Scientist: The site on FliW, a flagellar assembly factor from Verrucomicrobiota, mixes exposed hydrophobic side chains with acidic ones. How does a 63-residue minibinder cover the greasy parts without stranding a charged group away from water?

The target sequence, possibly a single domain, is: MNQEDDGVLSIPEGLLGLPELKHLQIVYAEDELPFLRLREISDGKECLEFLVIEPAGIIENYQIEINDEDQLFLGVQNPDDLLILNIVTFHPGKKTRVTVNLMGPILINRRTHRGKQVIVDNYVKYSAEYLLHEE

The starting binder is: RSRSRYSDAELAEARAEIAANNQEGAGLVGQPVAENNRNFLDSLSPEEREEFLDEIRGLRRRR

This is the structural model for those sequences.
Amino acid sequence: MNQEDDGVLSIPEGLLGLPELKHLQIVYAEDELPFLRLREISDGKECLEFLVIEPAGIIENYQIEINDEDQLFLGVQNPDDLLILNIVTFHPGKKTRVTVNLMGPILINRRTHRGKQVIVDNYVKYSAEYLLHEE
Amino acid sequence: RSRSRYSDAELAEARAEIAANNQEGAGLVGQPVAENNRNFLDSLSPEEREEFLDEIRGLRRRR
């Protein structure tokens, strides 16, 4: 099931290195869970898309620290209102590697759909290329 | 601004690392140019996709 209408996100600062990506849409199909897709909403012809995962239950002991500035920006007061999405990257080669960016999650306020890609305050504990799967 | 736990150089390096990861993770939606930006899941056969997803879902069951 694809649920596009409820998944529109406002990311006012865009993604790091991609500041133009200010509006993303969550697109998913039940047969692709636990993976979700973040798709660019754009007037242009070329739209970007990212594969993401919610870390709960998949990434063991993932406990991020969010600095005060980012908490204020997101407006999240209750942890239950926070949606955490981590970009999944495919690395082709001799052995295919699938990695997860634990260093720079995309954080979303579930109530307002306002989001930001942050550098977690404890980022030295986490890899931007955490190995999820290797062939 | 309040003092950061990290130097400006450390934060710049972290930003660059995440930005590079974002570039590698980006796929194009719509008409492909030489089929060069396919999503990982789309690159798998139906059987490979199901096998991969079952493996990832199995991580949840073991937690």

Colleague: It lays three helices against the surface, with polar side chains around the hydrophobic ones. All the structures and effects here are computed predictions, not measurements. Each candidate is compared with the template, the best design up to that point.

Scientist: What does F40Y do, in the binder's second helix?

Colleague: It is predicted to strengthen binding. The phenylalanine rests against the target's F90, T96 and V98. Tyrosine keeps that footing, reaches the target's H133 and E135, and hydrogen bonds to E135. The hydroxyl probably suits a spot where hydrophobic surface meets an acidic rim. Y40 enters the template.

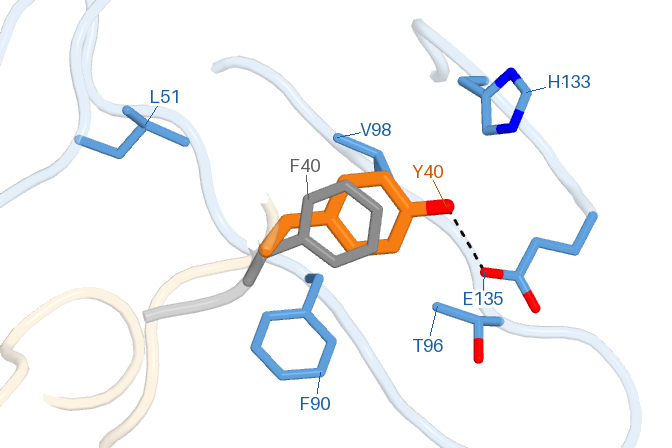
F40Y near the target's F90, T96 and E135, with the old side chain gray, the new one orange and target residues blue. The close-ups each come from a single predicted structure, whose polar contacts are dashed; some don't hold up in repeat predictions, and the text doesn't count them.

Scientist: And G25Q, R49H and F52Y together?

Colleague: Predicted binding weakens sharply. In the template, G25 in the first helix grazes the target, while in the third R49 forms salt bridges with the target's D31 and E32, and F52 lies against its F35 and H133. The candidate cannot be placed reliably, so I can't describe new contacts or single out a substitution. The template stands.

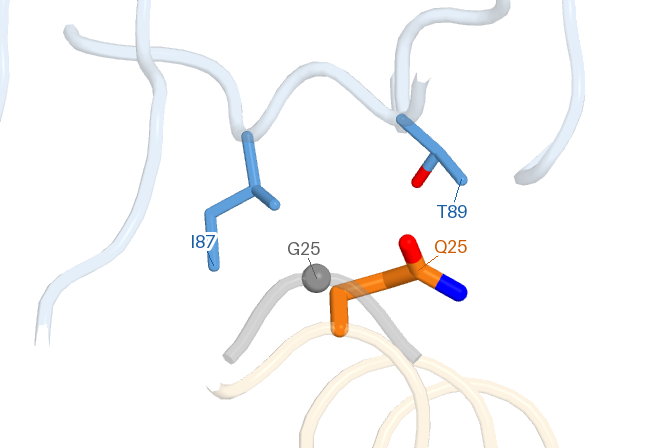
G25Q beside the target's I87 and T89.

Scientist: What about R63H, at the binder's C-terminus?

Colleague: Predicted binding stays about the same. The arginine only brushes the target's G57, I58 and E60, and histidine finds no lasting partner. There seems little to lose here, and R63 stays.

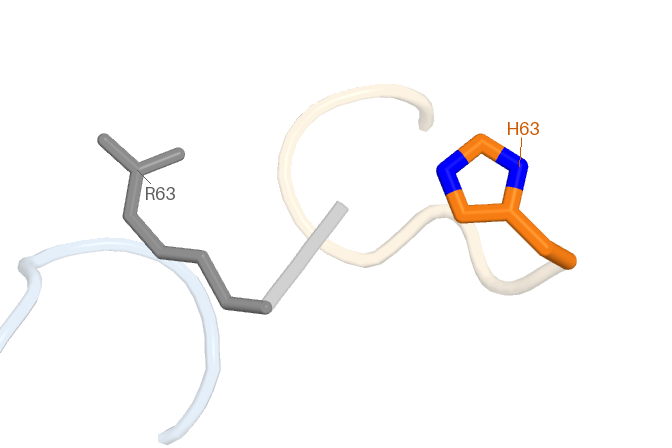
R63H, with the old binder overlaid on the new pose and no target residue near enough to draw.

Scientist: And R63A?

Colleague: That leaves predicted binding essentially unchanged too. Alanine settles against the target's G57, but the tail appears to contribute little with any of these side chains. The template keeps its arginine.

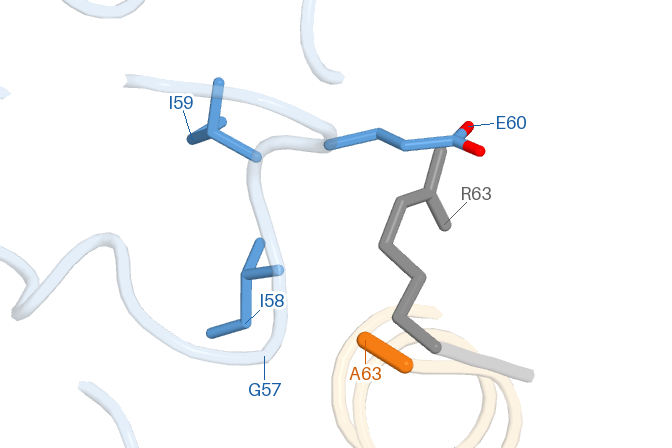
R63A near the target's G57, I58 and E60.

Scientist: How do A26Y and N37F fare?

Colleague: The pair is predicted to strengthen binding. At the end of the first helix, Y26 meets the target's L48 and F50, as alanine does. In the second, N37 has no steady partner, whereas F37 lies against the target's E32, F35, L51 and F90. Covering that largely hydrophobic patch is a plausible source of the gain, though the substitutions aren't tested apart. The binder's R38 also gains a salt bridge to the target's D31. Both substitutions are carried forward.

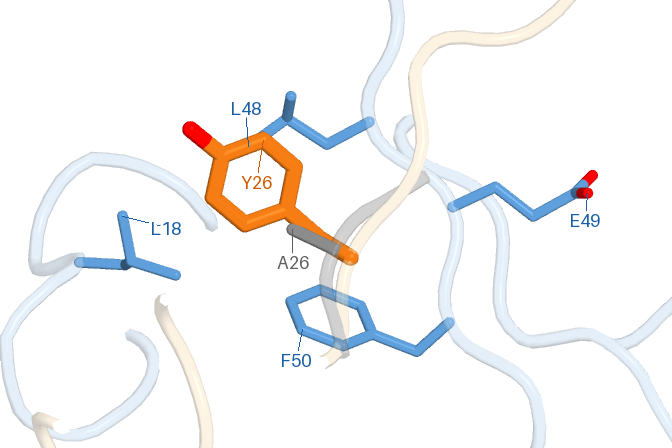
A26Y beside the target's L18, L48 and F50.

Scientist: What happens with G25N?

Colleague: Binding is predicted to remain much as it is. Where glycine skims a target strand, asparagine touches the target's I87 and T89 and hydrogen bonds to T89. The new bond may only repay the cost of taking the amide out of water. G25 remains.

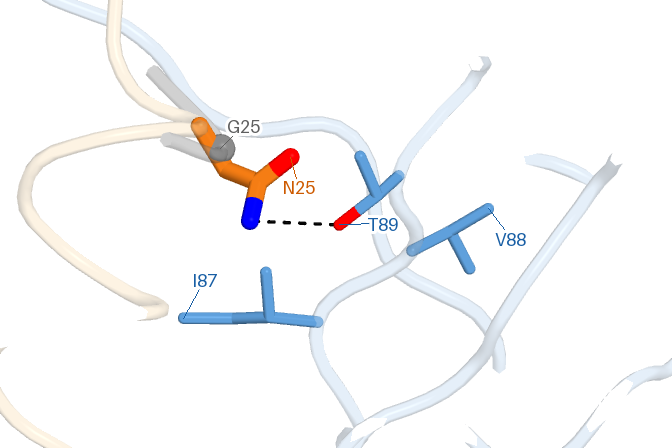
G25N alongside the target's I87, V88 and T89.

Scientist: Take E24D, R38I and F52Y.

Colleague: Together they are predicted to weaken binding. In the first helix, D24 escapes the glutamate's closeness to the target's like-charged E129, but hardly reaches the surface. I38 gives up the salt bridges to the target's D31 and E32. Y52 keeps the target's H133 but loses its F35 and F90, and the binder's Y40 loses its hydrogen bond to the target's E135. Any of these losses could matter, and the template is unchanged.

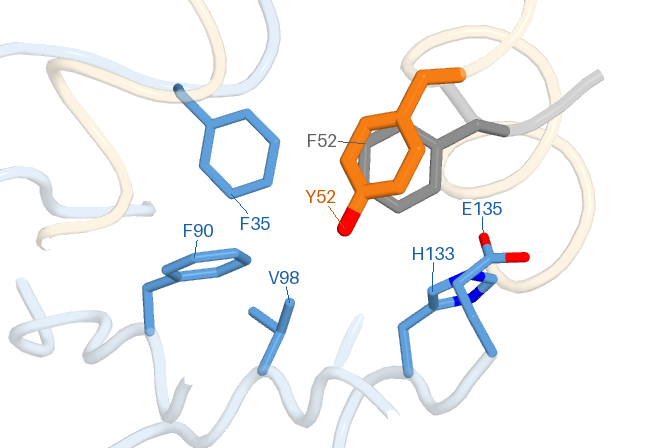
F52Y among the target's F35, F90 and H133.

Scientist: What of E35P with Y40R?

Colleague: The prediction is weaker binding. Binder position 35 has no steady contact either way, though proline can disturb its helix. R40 abandons the tyrosine's contacts with the target's F90, T96 and E135 and ends up near the target's R37, another positive charge. The binder's F37 also slips off the target's E32 and F35. Losing the ring is a likely cause, but proline may share in it. Neither is kept.

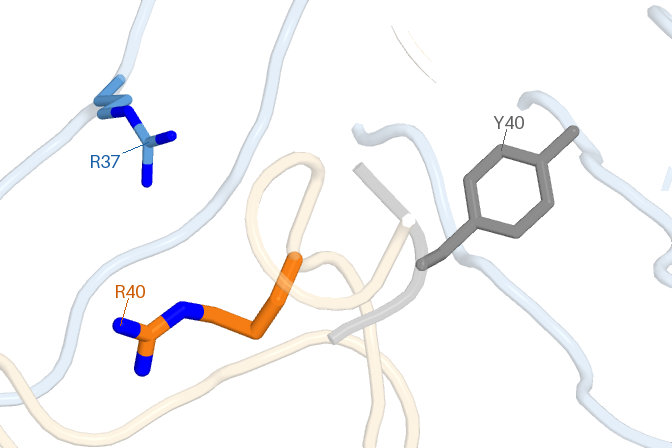
Y40R near the target's R37, with the old binder overlaid on the new pose.

Scientist: How about Q31P, V33A and N36A?

Colleague: This candidate is predicted to strengthen binding. Loop position 31 makes no steady contact before or after. In the second helix, A33 meets the target's T89 where valine has no regular partner, and A36 trades asparagine's contact with the target's P92 for a light touch on its F90. The binder's Y26 now reaches the target's L21 and hydrogen bonds to its E40, while the binder's G27 and V29 lose backbone hydrogen bonds to the target. Smaller side chains and a stiffer loop may let the helices settle differently, but I can't divide the credit. All three join the template.

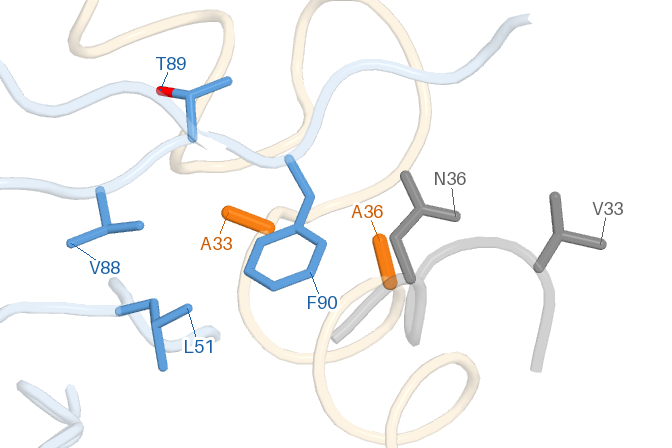
V33A and N36A near the target's T89 and F90, with the old binder overlaid on the new pose.

Scientist: What does G25N do on this template?

Colleague: It makes no real difference to predicted binding. Asparagine goes beyond glycine's glancing contacts to meet the target's F50, I87 and T89, again hydrogen bonding to T89. However, the binder's N21 exchanges its contacts with the target's N101 and A128 for a bond to T89, so gains and losses may cancel. Glycine stays.

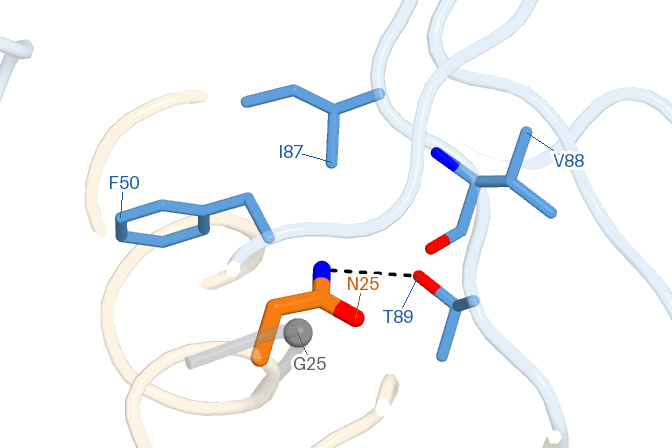
G25N beside the target's F50, I87 and T89.

Scientist: And A34G, R38E and I56G?

Colleague: They are predicted to weaken binding greatly. G34 swaps alanine's contact with the target's E49 for a backbone hydrogen bond to its R37. E38 reverses the charge that pairs with the target's D31 and E32, losing those salt bridges. In the third helix, I56 nestles among the target's P34, F35, I58 and L132, a patch glycine can only skim. Glycines also tend to loosen helices, so several explanations fit. None is adopted.

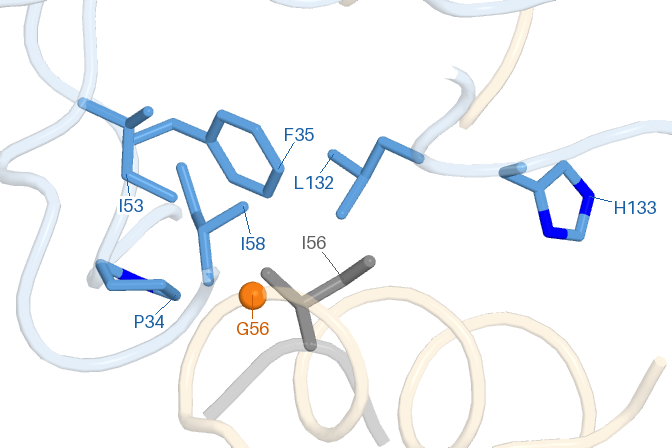
I56G among the target's P34, F35, I58 and L132.

Scientist: What comes of E10V, A33Q and R57Y?

Colleague: Much weaker binding is predicted. In the first helix, V10 loses the backbone hydrogen bond that E10 makes to the target's Y123. In the third, Y57 still touches the target's P34 but lacks arginine's bond to the backbone of its L33. Q33 actually adds to alanine's T89 contact, bonding to the backbone of the target's F90. The lost bonds may contribute, but the contacts don't readily explain so large a drop. The template holds.

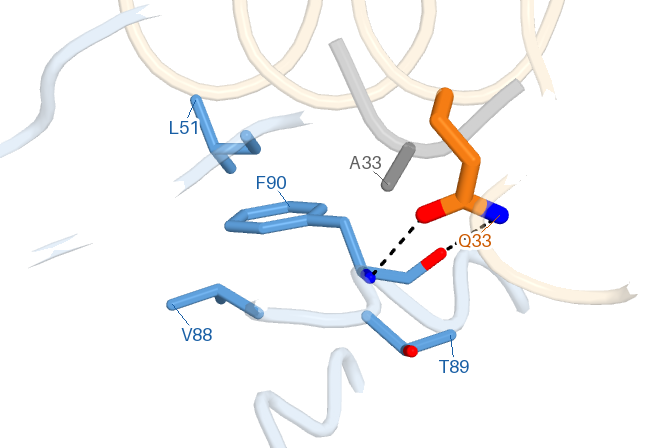
A33Q beside the target's T89 and F90.

Scientist: Suppose E24Y is paired with G25N.

Colleague: Predicted binding hardly moves. Y24 stays against the target's T89, shedding both the glutamate's unfavorable closeness to the target's E129 and its hydrogen bond to H91. N25 again bonds to the target's T89, while the binder's N21 lets go of the target's N101 and A128. It looks like an even exchange, and neither is retained.

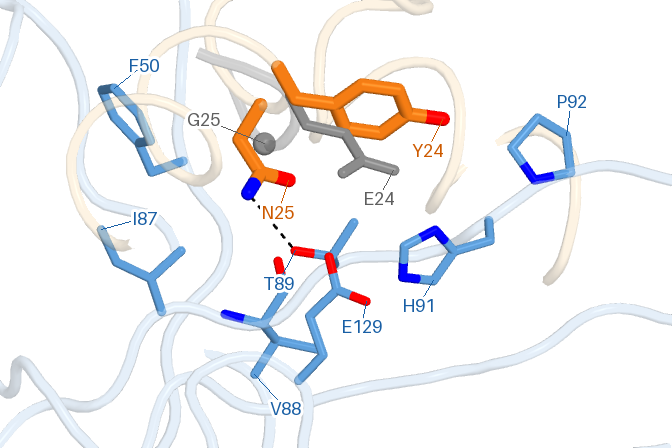
G25N and E24Y near the target's F50, T89, H91 and E129.

Scientist: And G25L with F52E?

Colleague: Binding is predicted to weaken severely, and the binder shifts on the target. L25 makes firmer contact than glycine with the target's F50, but E52 loses the ring's hold on the target's F35 and H133. A carboxylate should be a poor match for that aromatic surface, although leucine could also crowd position 25, where asparagine is tolerated. The template stays.

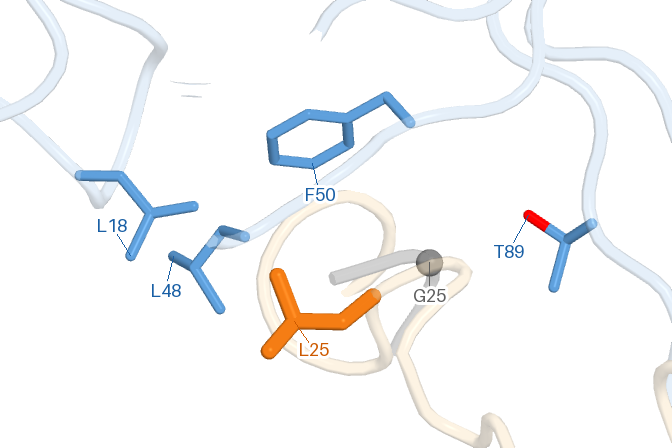
G25L near the target's L18, L48 and F50.

Scientist: What about I18Q, N22A and E24L, all in the first helix?

Colleague: They bring a steep fall in predicted binding, with a shifted pose. I18 sits among the target's L16, M103, G104 and I119, and glutamine retains only L16. A22 cannot make asparagine's hydrogen bonds to the target's Q117 and L16 backbone, and L24 loses the target's T89 and H91. The helix seems to lose hydrophobic and polar anchoring at once, so none is kept.

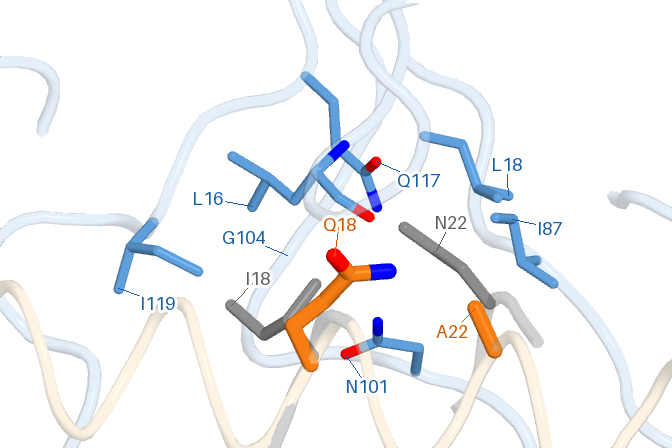
I18Q and N22A near the target's L16, Q117 and I119.

Scientist: How do I18T, R49M and E55S compare?

Colleague: These are predicted to weaken binding substantially. T18 touches the target's L16, Q117 and I119 and hydrogen bonds to its N101, but loses M103 and G104. In the third helix, M49 drops what is now only a faint contact with the target's D31, and S55 turns a light touch on the target's H133 into a hydrogen bond. As with glutamine, I suspect a polar residue at 18 cannot replace isoleucine's hydrophobic fit, though neither is tested alone. The template is unaltered.

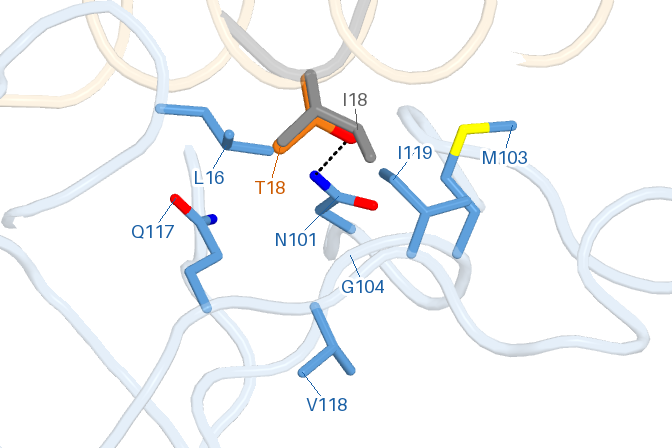
I18T among the target's L16, N101, M103 and I119.

Scientist: What does E24Y do alone?

Colleague: No appreciable change in binding is predicted. Like glutamate, tyrosine touches the target's T89 and hydrogen bonds to its H91, and it also lies against that histidine. Removing the like charge near the target's E129 brings no evident benefit, suggesting the repulsion is mild. E24 stays.

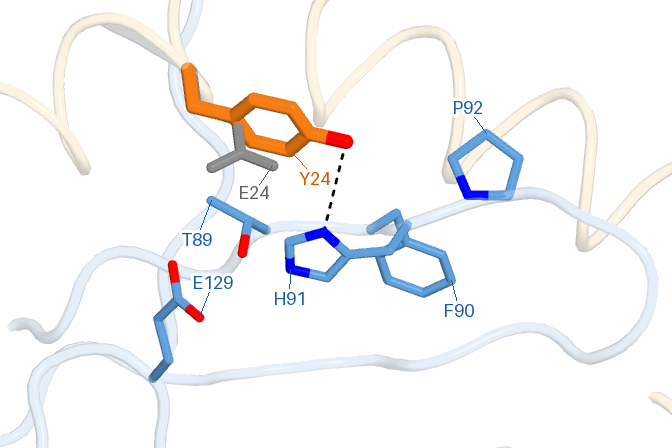
E24Y near the target's T89, H91 and E129.

Scientist: And E17R, in the same helix?

Colleague: Predicted binding holds roughly level. Glutamate leans on the target's M103 and A128, while arginine only grazes M103. Neither forms a salt bridge with the target, which may explain why reversing the charge matters so little. The template keeps E17.

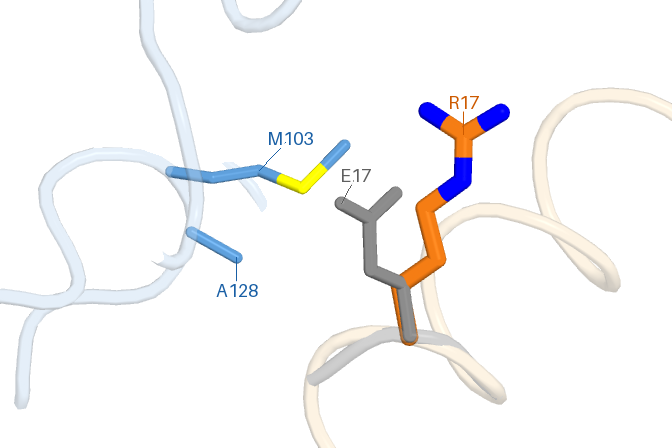
E17R beside the target's M103 and A128.

Scientist: What about N39E with E55S?

Colleague: The pair leaves predicted binding about where it is. Position 39, in the second helix, has no steady partner with either side chain, and S55 merely brushes the target's H133, as glutamate does. Both look peripheral and neither is adopted. That serine is tolerated here also points toward I18T or R49M for the earlier loss.

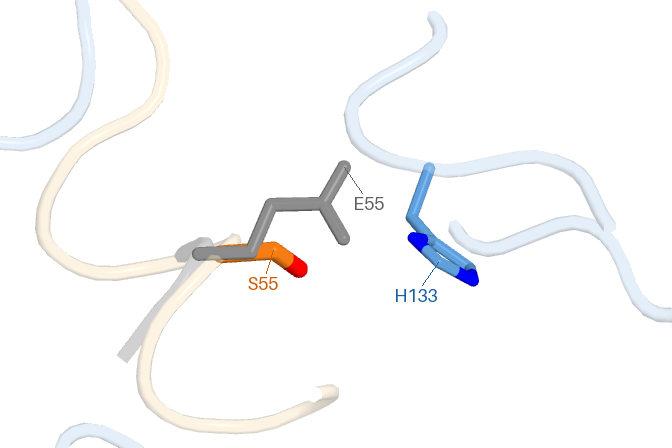
E55S beside the target's H133.

Scientist: Which design is best overall?

Colleague: The one carrying A26Y, Q31P, V33A, N36A, N37F and F40Y. It is predicted to bind far more strongly than the start, with a confidently modelled interface.

Its sequence is: RSRSRYSDAELAEARAEIAANNQEGYGLVGPPAAEAFRNYLDSLSPEEREEFLDEIRGLRRRR

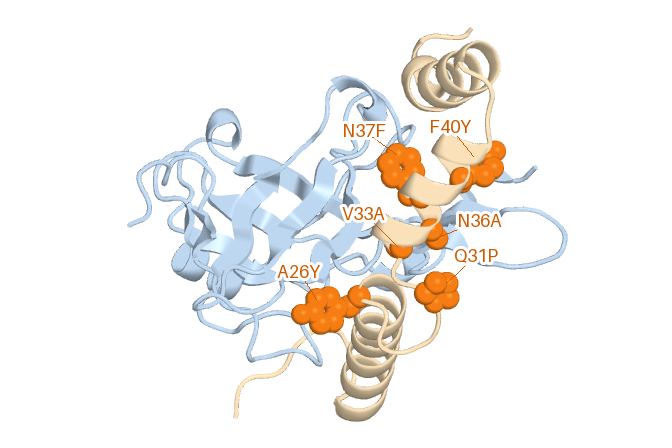
The final complex, with the target pale blue, the binder pale orange and side chains that differ from the start as orange spheres.

Scientist: So what does this target want from a binder?

Colleague: The predictions favor hydrophobic cover with polar partners at its edges. On the first helix, that means aliphatic I18 against the target's L16, M103 and I119, an amide at 22 for the target's Q117, and Y26 spanning the target's leucines and E40. On the second, they favor aromatic F37 over the target's F35, L51 and F90, small residues at 33 and 36, and positive R38 beside the target's D31 and E32. Tyrosine at 40, reaching the target's E135, has the clearest support, since most other preferences are inferred from grouped substitutions. On the third helix, F52 and I56 cover the area around the target's F35, while R57 bonds to the neighboring target backbone.

Binder positions 17, 39, 55 and 63 tolerate the replacements tried, as do 24 with tyrosine and 25 with asparagine, without predicted gain. The predictions argue against polar or charged replacements at 18 and 52, arginine at 40, glycine at 56 and removing the positive charge at 38. An extra hydrogen bond is no guarantee of better predicted binding, especially when hydrophobic contact is lost along the way.